The target is a CASTOR ACT domain-containing protein from Pseudoalteromonas.

Target sequence: MNFNLRVLPELYSIYKLKDLSNIELPKTREFFSLTVTDDEYSLISSVEIDSEYESVSRNWKCIKVDGELPFDAVGVTASLCSAVANGGVSLFAVCTHDRDFILIEENTLEQAIELLKGAGHKFDL

Starting minibinder sequence: MTEQQKFNKELIKKLYEFMDMAEEIKEEYGIPDEDFSLSEVVTVDGLEFLMEQKGSTLYLTPAN

All structures, and all gains, losses and neutral effects reported here, are computed estimates rather than measurements.

## Design 1: F49I

F49I replaces a phenylalanine in the binder's second strand that rests against target F32. With this change, the binder is predicted to grip the target about as well as the starting design, which remains the running best. I49 only grazes target L25 and F32. Binder I12 loses contact with target L25, and binder L60 with target F32, while binder D45 gains a backbone hydrogen bond to target K27 that may offset the looser packing.

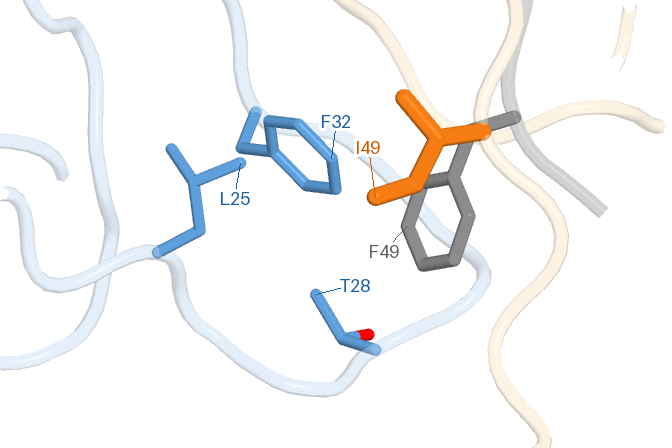
F49I, with the old side chain in gray, the new one in orange, and target L25, T28 and F32 in blue. Throughout, dashed lines are the polar contacts of just the one model drawn; the text counts only contacts that most of the models share.

## Design 2: E52Q

E52Q removes the charge from a second-strand glutamate that hydrogen-bonds to the backbone of target H97. Where this change is made, predicted affinity slips. The binder cannot be placed reliably, so no contacts explain why such a similar side chain fares worse.

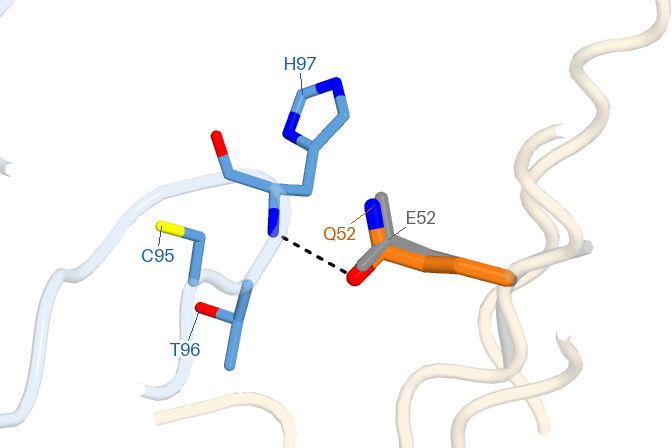
E52Q beside target C95, T96 and H97.

## Design 3: E52P, K54A, L58F

In the binder's second strand, E52 bonds to target H97 and K54 brushes target C95 and T96. In the third, L58 pairs its backbone with target V36 and also packs against it. Together, E52P, K54A and L58F are a predicted setback. No dependable pose emerges; proline may distort the strand, but its effect is not separated from the others.

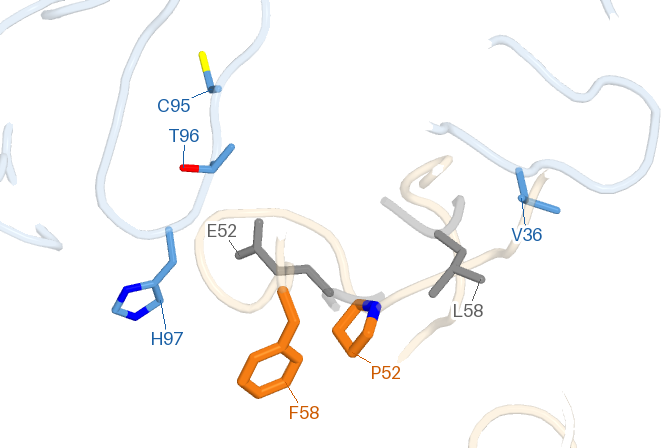
L58F and E52P laid onto the earlier pose, near target V36, C95, T96 and H97.

## Design 4: E52H, L60Y, P62N

Besides E52, with its bond to target H97, this design alters the binder's third strand. There L60 packs against target F32 and L34 and pairs backbones with the latter, and P62 lies against target F31 and F32. The combination of E52H, L60Y and P62N tends to worsen modelled binding. The new contacts are uncertain, though polar groups may suit this hydrophobic patch poorly.

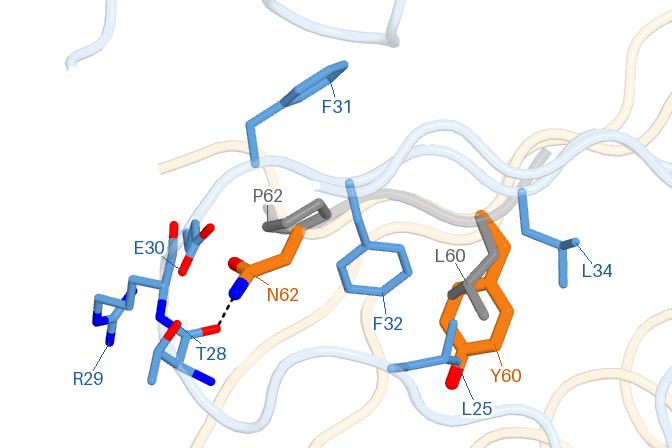
P62N and L60Y with target residues including F31, F32 and L34.

## Design 5: F7I, I12L, E52Y

On the binder's helix, F7 contacts target K27, and I12 contacts target I23 and L25; on the second strand, E52 bonds to target H97. For F7I, I12L and E52Y together, computed binding is lower. The complex is too poorly defined to distinguish altered helix packing from the effect of a bulky tyrosine.

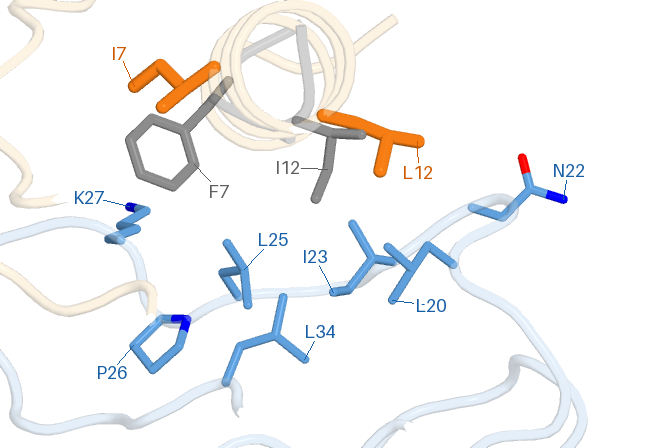
I12L and F7I with target residues including I23, L25 and K27.

## Design 6: L15K, D45E, F49N

Binder L15, on the helix, lightly touches target L20 and L34. Binder D45, in a loop, forms a salt bridge with target K27, and binder F49 meets target F32. Should the binder carry L15K, D45E and F49N, its affinity is expected to fall. No reliable pose results. Placing lysine and asparagine near hydrophobic target residues is a plausible cost, although neither change is isolated.

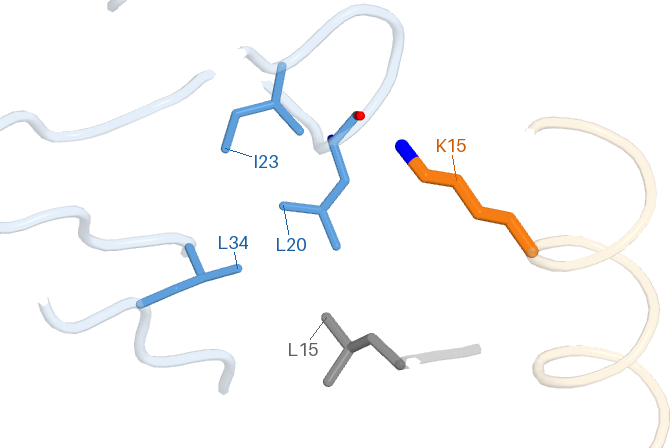
L15K laid onto the earlier pose, near target L20, I23 and L34.

## Design 7: L15M

L15M alters only the helix leucine that skims target L20 and L34. With methionine here, the binder is predicted to grip the target less well. Its placement is uncertain, but the result suggests that leucine's branched shape matters as well as its hydrophobicity, perhaps for the binder's own fold.

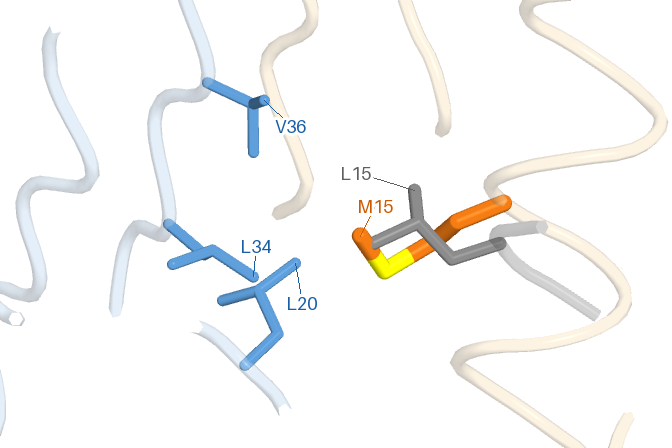
L15M beside target L20, L34 and V36.

## Design 8: L60F

L60F enlarges the third-strand leucine that sits against target F32 and L34. Where this change is made, modelled affinity drops. The new contacts cannot be established, but the rigid ring may be too large to fit where the binder and target backbones pair.

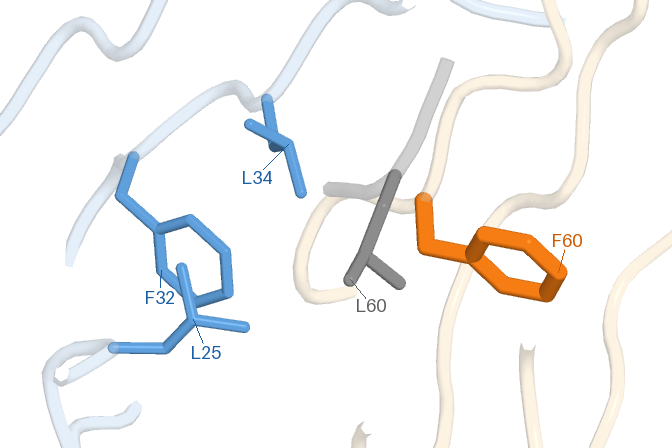
L60F laid onto the earlier pose, near target L25, F32 and L34.

## Design 9: T61V

Binder T61, in the third strand, contacts target S33 and T96. T61V is likely a setback for predicted binding. The variant has no well-defined pose. Valine keeps threonine's shape but lacks its hydroxyl, so polarity may be useful beside these small polar target residues.

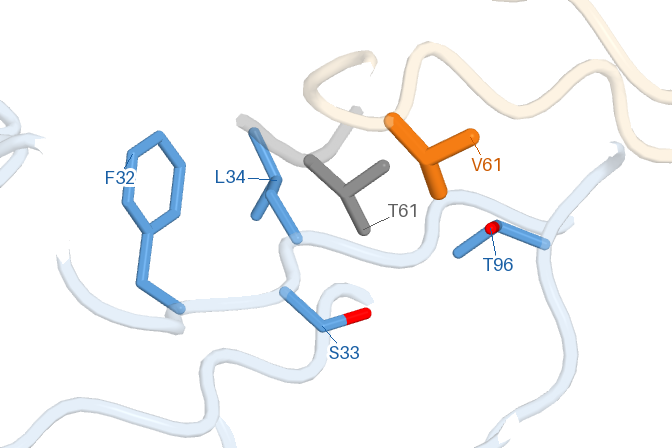
T61V laid onto the earlier pose, near target F32, S33, L34 and T96.

## Design 10: Q4K, T57S, T61F

Binder Q4, early in the helix, hydrogen-bonds to the backbone of target L25. In the binder's third strand, T57 touches target T37, and T61 touches target S33 and T96. Combining Q4K, T57S and T61F tends to weaken computed binding. The geometry is unresolved; losing the hydroxyl at position 61 would fit design 9, but the other changes may contribute.

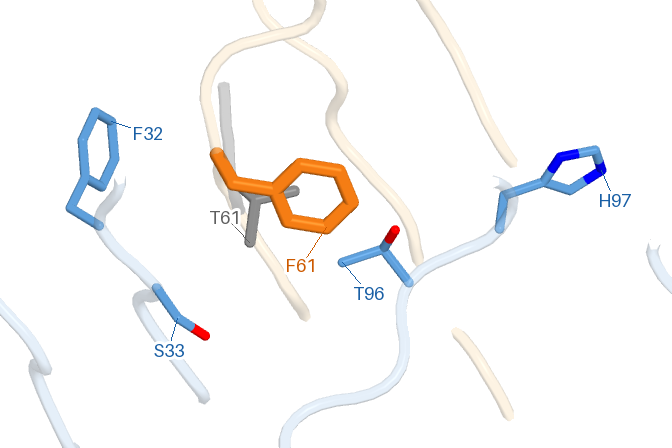
T61F beside target F32, S33, T96 and H97.

## Design 11: S56R

S56R puts a long, positively charged side chain in a binder loop, where serine makes only glancing contact with target V36 and T37. For this change, predicted binding is lower. With no trustworthy placement of the binder, the contacts offer no explanation.

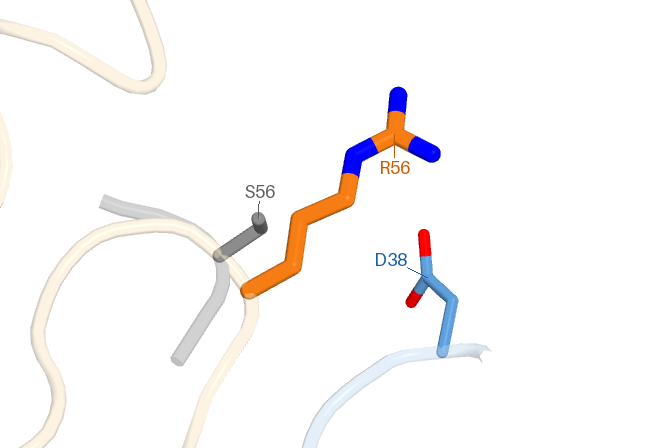
S56R laid onto the earlier pose, near target D38.

## Design 12: E52N

E52N substitutes a shorter, neutral amide for the glutamate bonded to the backbone of target H97. Should the binder carry it, affinity is expected to hold steady, and the change is not kept. N52 makes no persistent target contact, and binder L47 loses its contact with target R29. The hydrogen bond thus appears dispensable, and its loss alone is unlikely to explain E52Q.

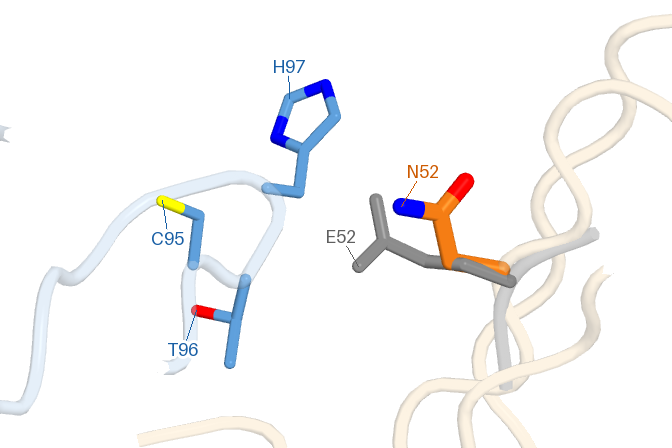
E52N beside target C95, T96 and H97.

## Design 13: E52P

E52P, now made alone, replaces the same strand glutamate that reaches target H97. With proline here, the modelled binder grips the target worse. No clear pose is found. Because asparagine is tolerated, the likely problem is proline's constrained backbone and missing amide hydrogen, both ill suited to a strand.

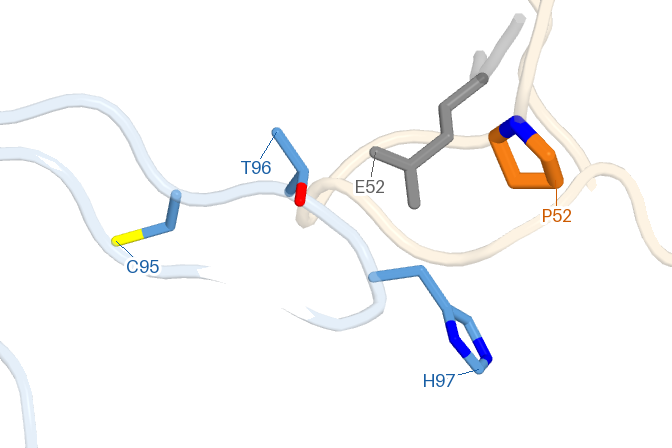
E52P laid onto the earlier pose, near target C95, T96 and H97.

## Design 14: E52M, L60I, T61N

On the binder's strands, E52 meets target H97, L60 meets target F32 and L34, and T61 meets target S33 and T96. Where E52M, L60I and T61N are made together, predicted affinity slips. The resulting interface is uncertain. Each position has already proved sensitive to a single change, so any could be responsible.

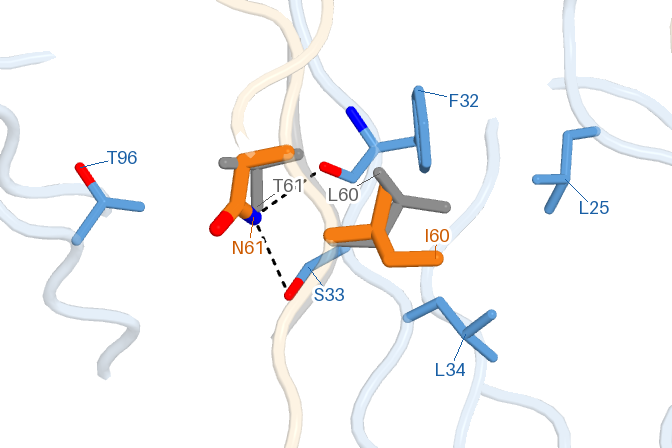
L60I and T61N with target L25, F32, S33, L34 and T96.

## Design 15: N8G

N8G removes a helix side chain that packs against target E24 and hydrogen-bonds to the backbone of target L25. The change is predicted to be a large improvement, and this design becomes the running best.

G8 only brushes target I23 and L25, but its neighbours gain contacts. Binder Q4 exchanges its earlier hydrogen bond to target L25 for one between the two backbones and now touches target V47, while binder Q5 settles against target E24. Glycine usually destabilizes a helix, but here the space it frees probably lets the helix sit closer to the target loop.

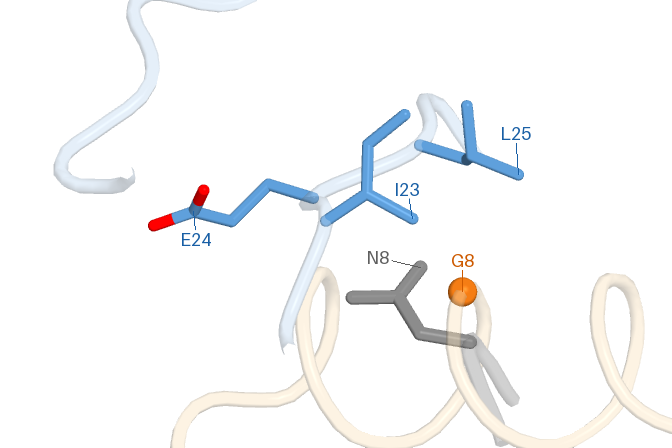
N8G beside target I23, E24 and L25.

## Design 16: K13E, E48D, L58H

K13E, E48D and L58H are added to the N8G design. Binder K13 in the helix and E48 in the second strand have no lasting target contact, whereas binder L58 both packs and pairs backbones with target V36. This set tends to worsen predicted binding greatly and is dropped. The binder has no reliable pose. Lost hydrophobic packing or effects on its own fold, including the charge reversal, could contribute.

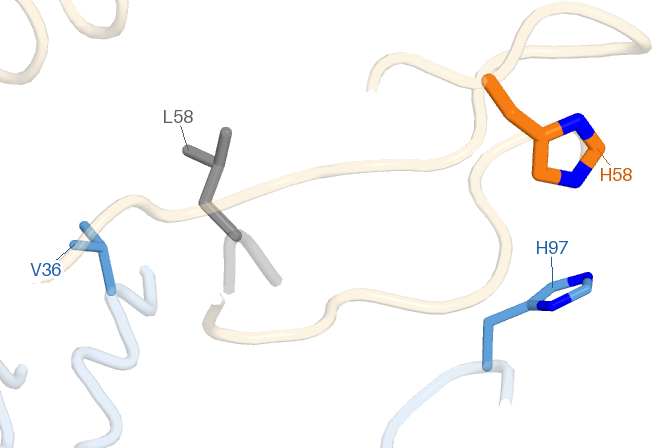
L58H laid onto the earlier pose, near target V36 and H97.

## Design 17: F7L, E24K, L58H

In the running best, binder F7 lies against target L25, P26 and K27, and binder L58 against target V36. The binder's own E24, on the helix, has no regular target contact. For F7L, E24K and L58H together, computed binding is higher, and this design becomes the running best.

L7 retains contact with target L25 and K27, and H58 keeps the backbone bond to target V36 without the packing. Binder D45 no longer packs against target K27, nor binder L47 against target T28. These losses do not explain the gain, and no single change can be credited. L58H also occurs in design 16, so it is unlikely to account for that decline alone.

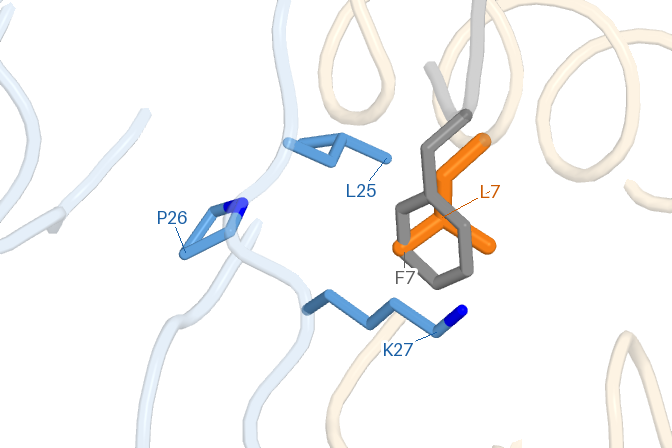
F7L beside target L25, P26 and K27.

## Design 18: E23Q

E23Q neutralizes a glutamate on the binder's helix that has no sustained target contact. Should the binder carry it, affinity is expected to hold steady, and the running best is unchanged. Q23 likewise stays clear of the target, which probably explains the neutral result.

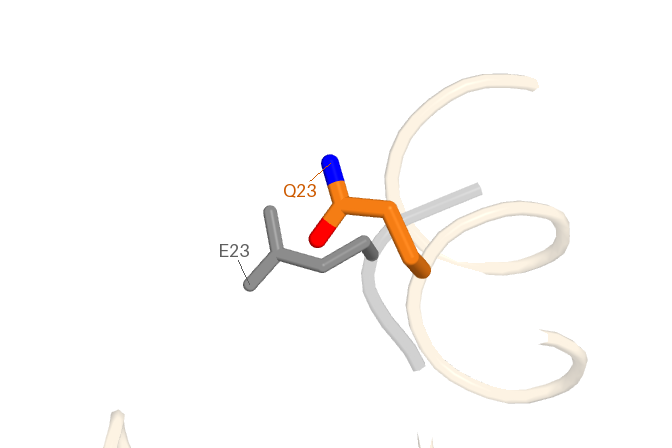
E23Q, with no target residue close enough to be drawn.

## Final design

The overall best is design 17, which carries F7L, N8G, E24K and L58H. It is predicted to bind far better than the starting design, with a confidently modelled interface.

Final sequence: MTEQQKLGKELIKKLYEFMDMAEKIKEEYGIPDEDFSLSEVVTVDGLEFLMEQKGSTHYLTPAN

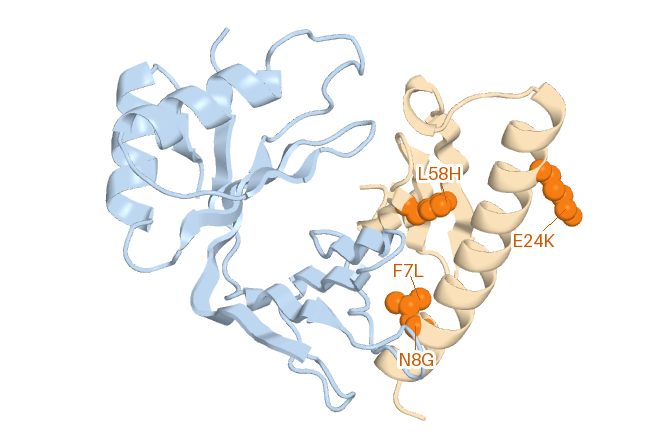
The whole final complex, with the target in pale blue, the binder in pale orange and side chains that differ from the start as orange spheres.

## What the predictions favor

The predictions favor a binder strand that pairs with the target's strand, joining the backbones of binder positions 58 and 60 to target V36 and L34. Leucine is preferred to phenylalanine at 60, and threonine to valine at 61, while 58 can hold leucine or, in the final combination, histidine. Binder F49, L60 and P62 give target F32 a hydrophobic cover, with isoleucine tolerated at 49. Near target H97, binder position 52 accepts glutamate or asparagine.

Against the target loop from I23 to K27, the favored helix has glycine at 8, the only single change that improves predicted binding. Around it, binder Q4 and Q5 meet the loop, and L7, L11 and I12 supply aliphatic packing. The binder changes to avoid are proline or glutamine at 52, methionine at 15, arginine at 56, an aromatic ring at 60 and loss of the hydroxyl at 61.